The target is a DUF1993 domain-containing protein from Sphingomonadales.

Target sequence: MSYATAMLATYANILGTLDHLVTKAESHEKGEALLQSRIAEDMFPLSTQLRFLANMPGEGLARLTGLEFTSSDVDPATLAEARSRIAAAQALVAASDPAQWPASGDTVEFTLPNGMRFVMQAHEYCRDWVIPQLYFHLTAAYAILRMEGLAIGKADFIGYMMKYIRQPGA

Starting minibinder sequence: SDDDDDDEAARGFSEVVRVVLRFLLRAIRRGRAERALRALDEFAERASAAFSNDDDKRRARRILRRAAREQ

Folding the sequences together gives this model.
């Protein structure tokens, strides 16, 4: 399995979990108020966690494959809007062909707004930049929703594991 | 240019739909037409609220099919 195929599968798993969590949030009694909830005063609210997560696949595909993508700098105003952005990210991942990704050792470079410049190999970008931040923000979104009373647990976080279950015998 | 053509083709759609259409049109130009059309269909199903109506969904698909034929 190439690093590109593995990264695309990770994006798909993360986005599937996120869509599942937001779908449950849509039916929760607190409704759109959930978007303003945060774990701590100095941590981003759910609306911002969702914006980051929805932006990350396009940002990664742009840096890895050279396709243009402009991240949104506006938080989703509704849970339905957040779901539409998640679906858009899912479409970008589904359209990406791992055969068109750079070789694992090819250079990825980007500069943050504060001027800090990063240079690394494509597989290091995935392992050290993308994957940890995907899980950081997904976990933050999960924790905010759980704290607000959604009936969610580990099974909701790793729901993609269901495809690996094997039935005894037949 | 291809970017200007993409922006014109996406005119009249919501922001999230425009992002998807521009990306998928570029994917078609890189030889991924079948993937792009499937991705659009999945997107339209998941994000039906991002489209004004079923005519807009059909219009989005026609845009991609036309681009695929021109490749």
């Amino acid at each position: 399995m190439s690093y590109a195929t593995a990264m695309l599968a990770t994006y798909a798993n993360i986005l599937g979990t996120l869509d599942h969590l937001v779908t449950k949030a849509e039916s929760h009694e607190k409704g759109e108020a959930l978007l303003q909830s945060r774990i701590a005063e100095d941590m981003f609210p759910l609306s911002t966690q969702l914006r980051f997560l929805a932006n990350m696949p396009g940002e990664g595909l742009a840096r890895l494959t050279g396709l243009e993508f402009t991240s949104s700098d506006v938080d989703p105003a509704t849970l339905a809007e957040a779901r539409s952005r998640i679906a858009a990210a899912q479409a970008l991942v589904a359209a990406s062909d791992p055969a068109q990704w750079p070789a694992s050792g090819d250079t990825v470079e980007f500069t943050l707004p504060n001027g800090m410049r990063f240079v690394m190999q494509a597989h290091e970008y995935c392992r050290d930049w993308v994957i940890p931040q995907l899980y950081f923000h997904l976990t933050a979104a999960y924790a905010i929703l759980r704290m607000e009373g959604l009936a969610i647990g580990k099974a909701d976080f790793i729901g993609y594991m269901m495809k690996y279950i094997r039935q005894p015998g037949a | 240019s291809d970017d200007d053509d993409d922006d014109e083709a996406a005119r009249g759609f919501s922001e999230v739909v425009r992002v998807v259409l521009r990306f998928l049109l570029r994917a078609i130009r890189r030889g991924r037409a079948e993937r792009a059309l499937r991705a659009l269909d999945e997107f339209a199903e998941r994000a039906s609220a991002a489209f004004s109506n079923d005519d807009d969904k059909r219009r989005a698909r026609r845009i991609l099919r036309r681009a695929a034929r021109e490749q």

All structures and binding outcomes here are computed predictions, with no experiment behind them.

## Candidate 1: Ser1Asn

Carrying Ser1Asn, the binder forms a predicted interaction with the target that roughly matches that of the starting design, our initial baseline. The swap exchanges one small polar residue for another at the binder's N-terminus. Neither makes lasting contact with the target, and Ser1 stays.

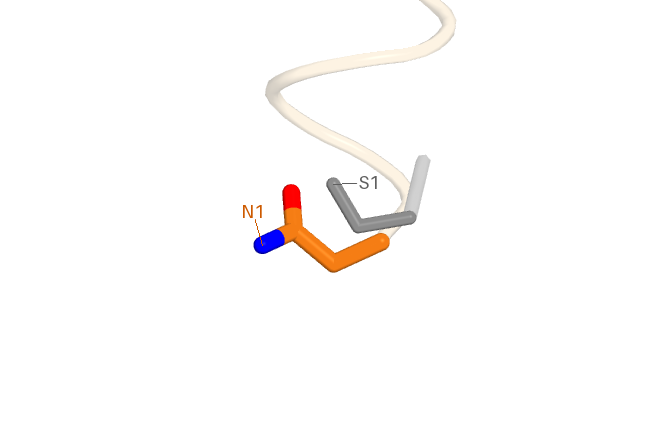
Ser1Asn, with no target residue near enough to draw; close-ups show the old side chain in gray, the new one in orange and target residues in blue. Here and below, any dashes link polar atoms that lie close in one sampled model; the text goes by what most predictions agree on, which may be fewer bonds.

## Candidate 2: Ser52Ala

Swap in Ser52Ala and the design ends up a stronger predicted binder. Position 52 lies in a binder loop, and neither serine nor alanine there touches the target consistently, so the contacts do not explain the gain. Removing the hydroxyl might influence the loop's shape. Ala52 joins the baseline.

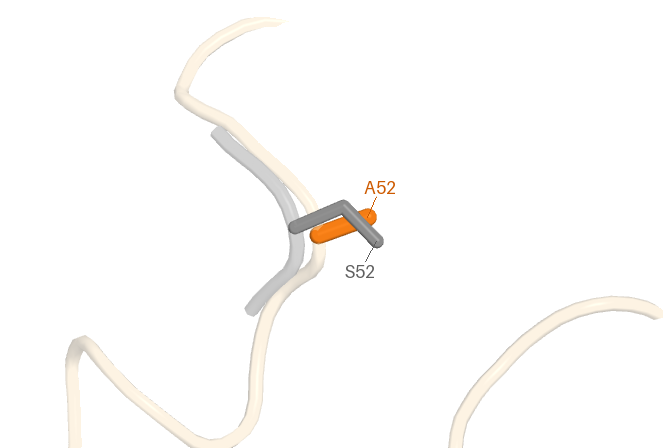
Ser52Ala, with no target residue close enough to show.

## Candidate 3: Arg35Ala

In this model, Arg35Ala appears to leave the binder no better or worse at binding the target. Arg35, in the binder's third helix, rests against target Ala95 and Asp97 and forms a salt bridge with the latter. Alanine gives up that bridge and only grazes target Ala94 and Ala95.

Other binder arginines adjust. Arg32 gains hydrogen bonds to the backbone of target Ala95 and Ser96, and Arg46 gains one to target Gln90. Meanwhile, packing is lost between Arg26 and target Glu68, Arg32 and target Gln100, and Arg46 and target Ala87. These changes may cancel out. The baseline keeps Arg35.

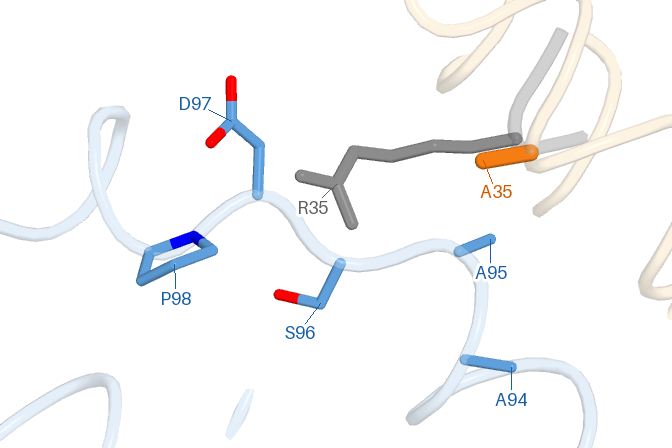
Arg35Ala beside target Ala94, Ala95, Ser96, Asp97 and Pro98.

## Candidate 4: Phe23Leu

In the Phe23Leu variant, predicted recognition of the target is much poorer. Phe23 extends from the binder's second helix into a hydrophobic patch formed by target Leu61, Leu67 and Leu92. With leucine, the binder cannot be placed reliably on the target. Although also hydrophobic, leucine probably lacks the reach and broad face needed to span this patch. Phe23 stays.

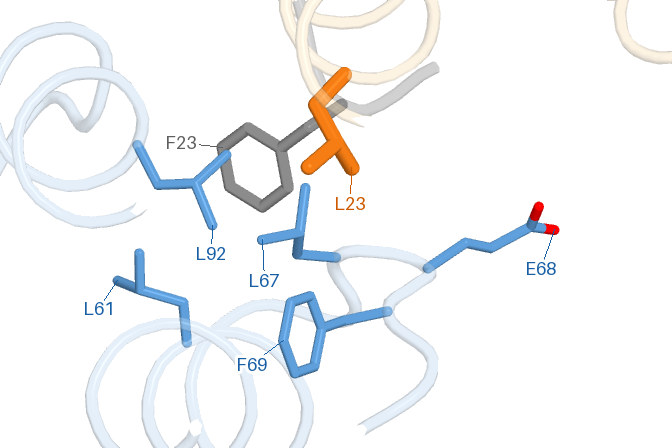
Phe23Leu with target Leu61, Leu67, Glu68, Phe69 and Leu92.

## Candidate 5: Arg32Gly

Carrying Arg32Gly, the binder forms a computed interaction with the target that is stronger than the baseline's. Arg32, in the loop between the binder's second and third helices, lies against target Asp97 and Gln100 and makes a salt bridge to Asp97. Glycine keeps no regular contact, but binder Arg35 now reaches target Ala94 as well.

Glycine tolerates backbone angles that other residues resist, so it may ease the turn and let the third helix settle. The lost bridge may also be redundant, since Arg35 pairs with the same aspartate. Gly32 joins Ala52 in the baseline.

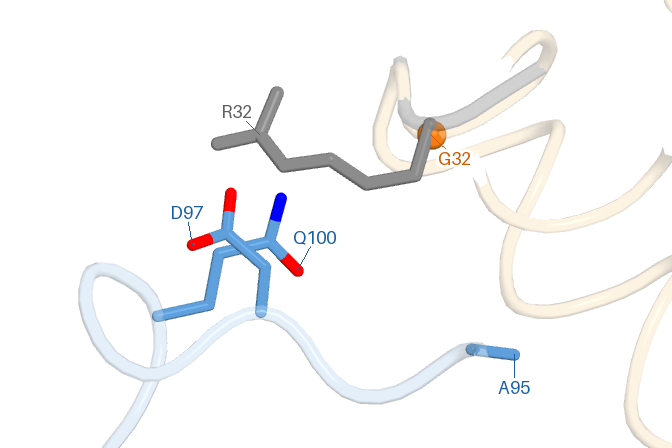
Arg32Gly near target Ala95, Asp97 and Gln100.

## Candidate 6: Asp4Glu

Swap in Asp4Glu and the binder is predicted to bind much like the baseline. This position in its first helix has no sustained target contact with either residue. The swap preserves the negative charge and only lengthens the side chain. Asp4 is retained.

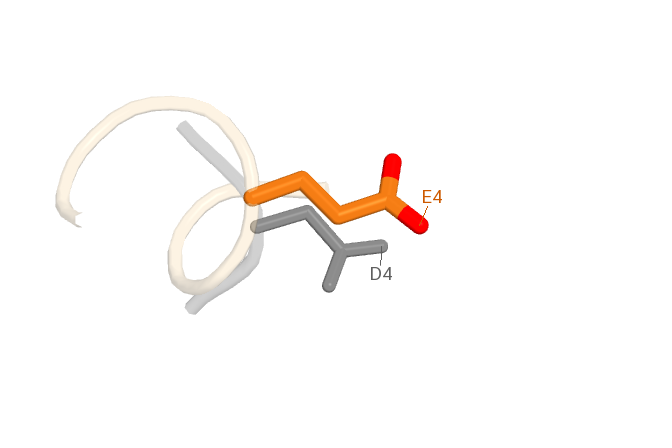
Asp4Glu, with no target residue within drawing range.

## Candidate 7: Val16Ala

In this model, Val16Ala appears to leave the binder worse at binding the target. Val16, in the binder's second helix, sits against target Ser84 and Arg85, whereas alanine reaches only Ser84. Binder Ala47 also loses its contact with Ser84, while binder Val20 picks up target Ala91. Valine's branched side chain likely fills this end of the interface more completely, and it stays.

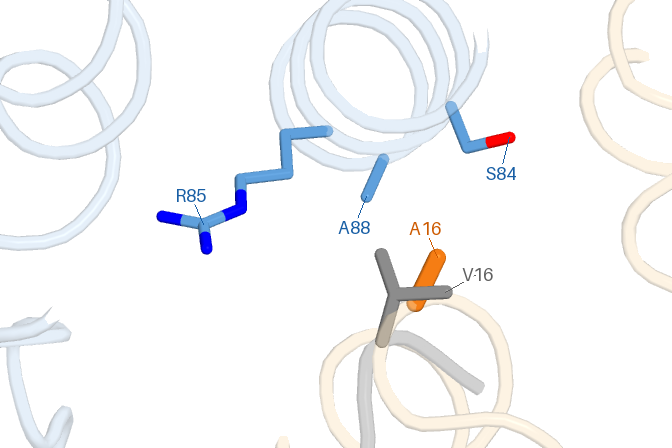
Val16Ala facing target Ser84, Arg85 and Ala88.

## Candidate 8: Asn53Asp

In the Asn53Asp variant, predicted recognition of the target is intact. The swap adds a negative charge to a binder loop with little change in size. Neither residue engages the target, so the new charge has no evident partner there. The baseline keeps Asn53.

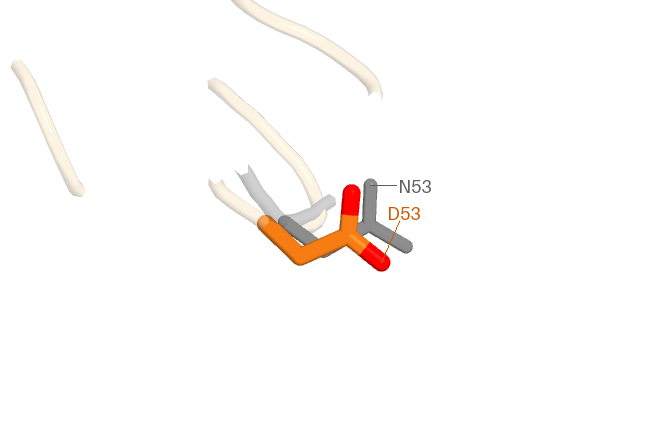
Asn53Asp, with no target residue nearby to display.

## Candidate 9: Ala47Val

Carrying Ala47Val, the binder forms a predicted interaction that is far weaker than the baseline's. Ala47, in the loop just after the binder's third helix, nestles against target Ser84. The valine variant has no dependable bound arrangement. A likely reason is that the gap fits a methyl group but not a branched side chain, which could also strain the local backbone. Ala47 stays.

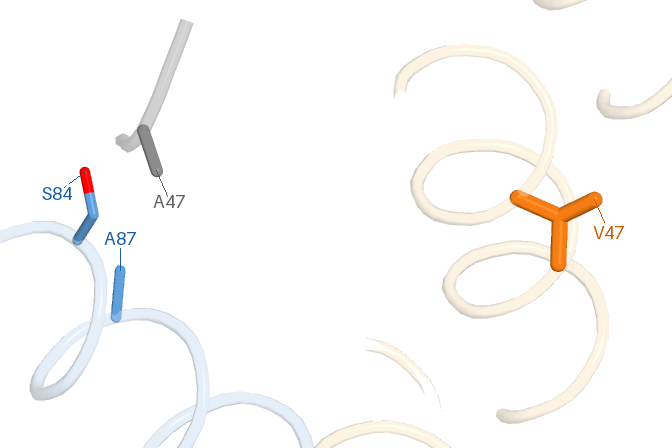
Ala47Val laid onto the baseline's pose, beside target Ser84 and Ala87.

## Candidate 10: Asp56Ala

Swap in Asp56Ala and the binder ends up with about the same expected binding as the baseline. Position 56 belongs to the binder's fourth helix and stays clear of the target before and after, so removing its charge breaks no interface contact. The swap is not carried forward.

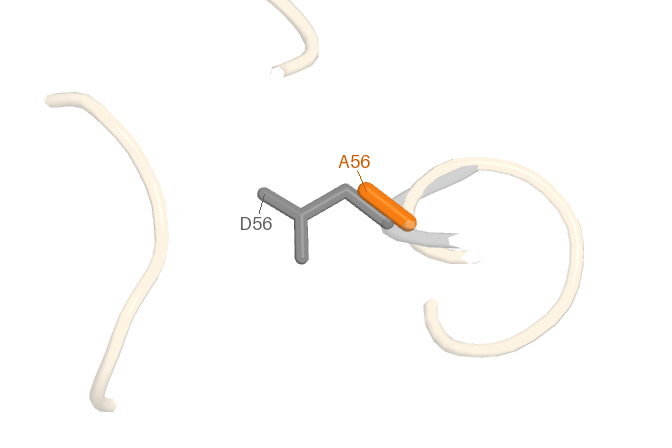
Asp56Ala, with no target residue close enough to appear.

## Candidate 11: Arg30Leu

In this model, Arg30Leu appears to leave the binder less able to bind the target. From the end of the binder's second helix, Arg30 hydrogen-bonds to the backbone of target Thr65 and lies along target Leu67. Leucine loses both contacts, keeping only a backbone hydrogen bond to target Gln100. The site seems to suit arginine's combination of a long hydrocarbon stem and a hydrogen-bonding tip. Arg30 remains.

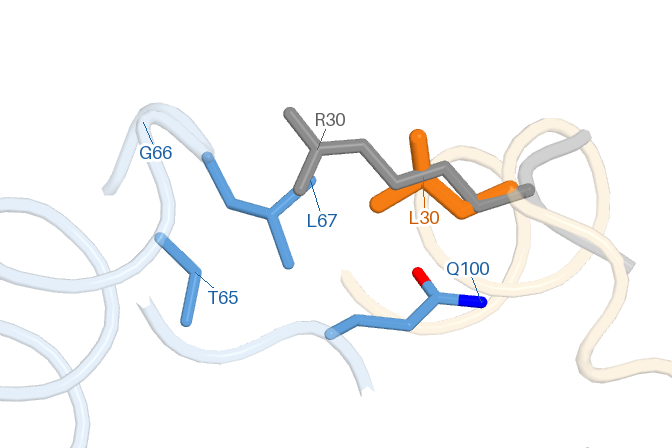
Arg30Leu with target Thr65, Gly66, Leu67 and Gln100.

## Candidate 12: Ala39Lys

In the Ala39Lys variant, modelled recognition of the target is far poorer. Ala39, in the binder's third helix, meets target Ala91, Ala94 and Ala95. With lysine, no trustworthy complex emerges. Alanines facing each other let helices approach closely, probably leaving neither room for a long side chain nor a partner for its charge. Ala39 is kept.

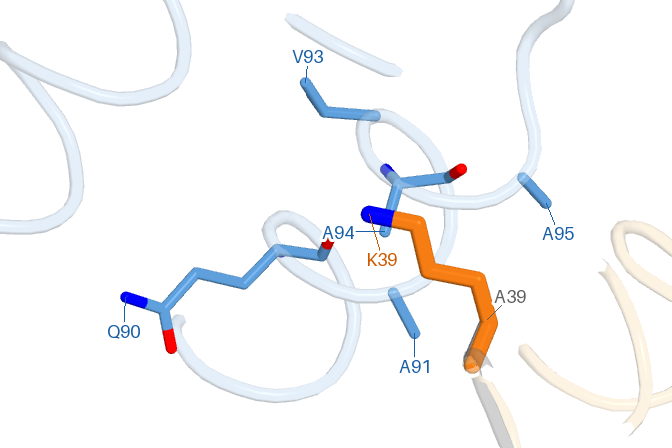
Ala39Lys superimposed on the baseline's pose, with target Gln90, Ala91, Val93, Ala94 and Ala95.

## Candidate 13: Phe43Tyr

Carrying Phe43Tyr, the binder forms a computed interaction that is much weaker than the baseline's. Phe43, in the binder's third helix, covers target Ala87, Ala88 and Ala91. Tyrosine touches the same residues, but binder Ala47 loses contact with target Ser84. That alone hardly explains so large a drop. The added hydroxyl may be awkward to fit against a nonpolar surface and may nudge the helix aside. Phe43 stays.

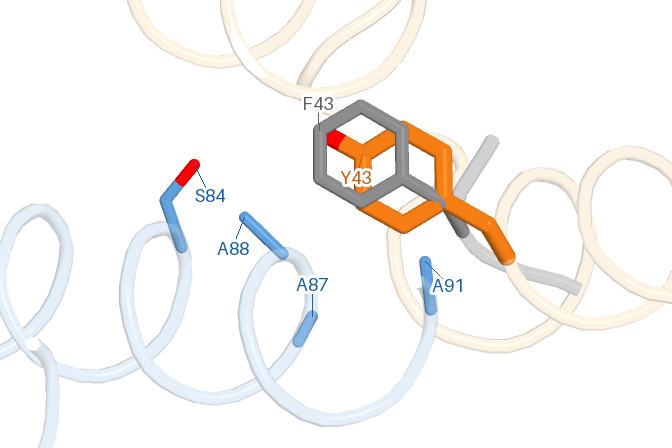
Phe43Tyr against target Ser84, Ala87, Ala88 and Ala91.

## Candidate 14: Val20Ala

Swap in Val20Ala and the design ends up a weaker predicted binder. Val20, in the binder's second helix, fits against target Ala88, while alanine merely brushes target Ala88 and Leu92. Because the target's side chain is so short here, the binder probably has to supply the bulk that closes the gap. Val20 is retained.

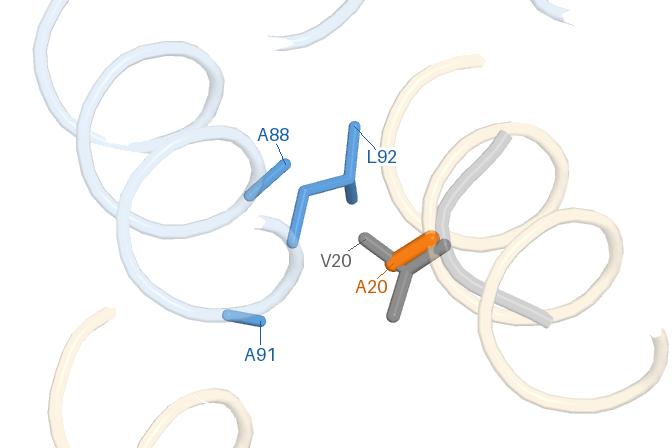
Val20Ala opposite target Ala88, Ala91 and Leu92.

## Candidate 15: Ala49Lys

In this model, Ala49Lys appears to leave binding essentially unchanged. Neither residue at this binder loop position holds a target contact. Binder Val16 loses touch with target Arg85, without an evident cost. Unlike position 39, this site seems to have room for lysine, but the baseline keeps Ala49.

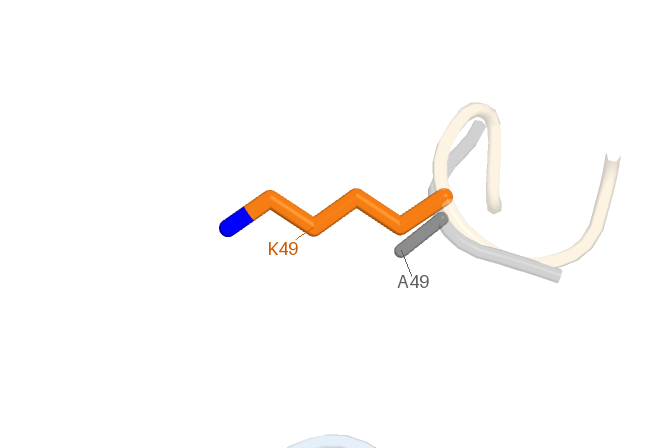
Ala49Lys, with no target residue near enough to include.

## Candidate 16: Phe43Met

In the Phe43Met variant, predicted recognition of the target is much poorer. Methionine in the binder's third helix keeps phenylalanine's contacts with target Ala87 and Ala88 but misses Ala91, and binder Val16 loses contact with target Arg85. Together with the tyrosine result, this suggests that the site needs a flat, rigid and wholly nonpolar side chain. Phe43 stays.

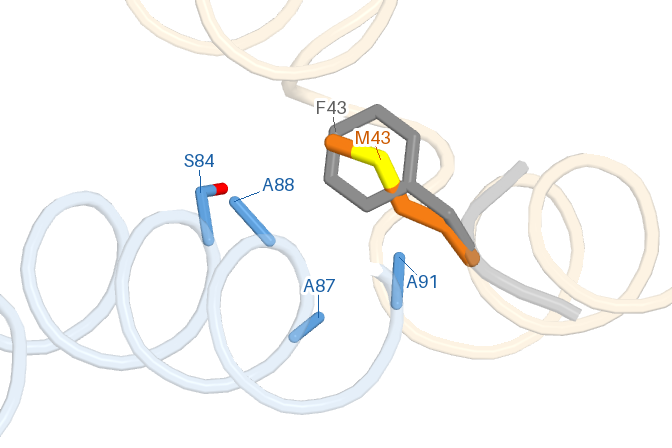
Phe43Met alongside target Ser84, Ala87, Ala88 and Ala91.

## What this target wants from a binder

The best design overall is Ser52Ala+Arg32Gly, which has a confidently modelled interface and is predicted to bind better than the starting design.

Final sequence: SDDDDDDEAARGFSEVVRVVLRFLLRAIRRGGAERALRALDEFAERASAAFANDDDKRRARRILRRAAREQ

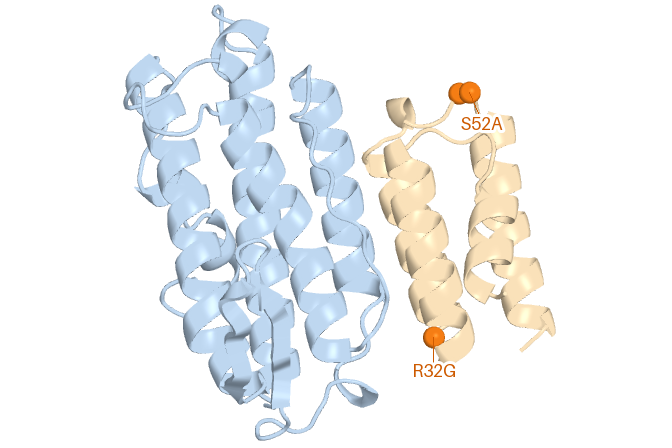
The final complex, with the target in pale blue, the binder in pale orange and side chains that differ from the start as orange spheres.

The predictions favor a closely fitted, largely nonpolar face on the binder's second and third helices. Phenylalanine suits position 23, against the target's leucine patch, and position 43, over its alanine-rich helix. Valines at 16 and 20 fill gaps along that helix, while positions 39 and 47 favor alanine where space appears tight.

At the rim, the predictions favor binder Arg30 reaching the backbone of target Thr65, and glycine in the turn at 32. The salt bridge from binder Arg35 to target Asp97 appeared dispensable while Arg32 was present. Binder Val19, Arg26 and Arg46 contact target Phe69, Glu68 and Gln90 respectively, but their importance is untested. Away from the interface, only Ser52Ala improves predicted binding.

The predictions argue against replacing either phenylalanine with a near relative, shrinking the valines, enlarging the interface alanines or trading away Arg30's polar tip.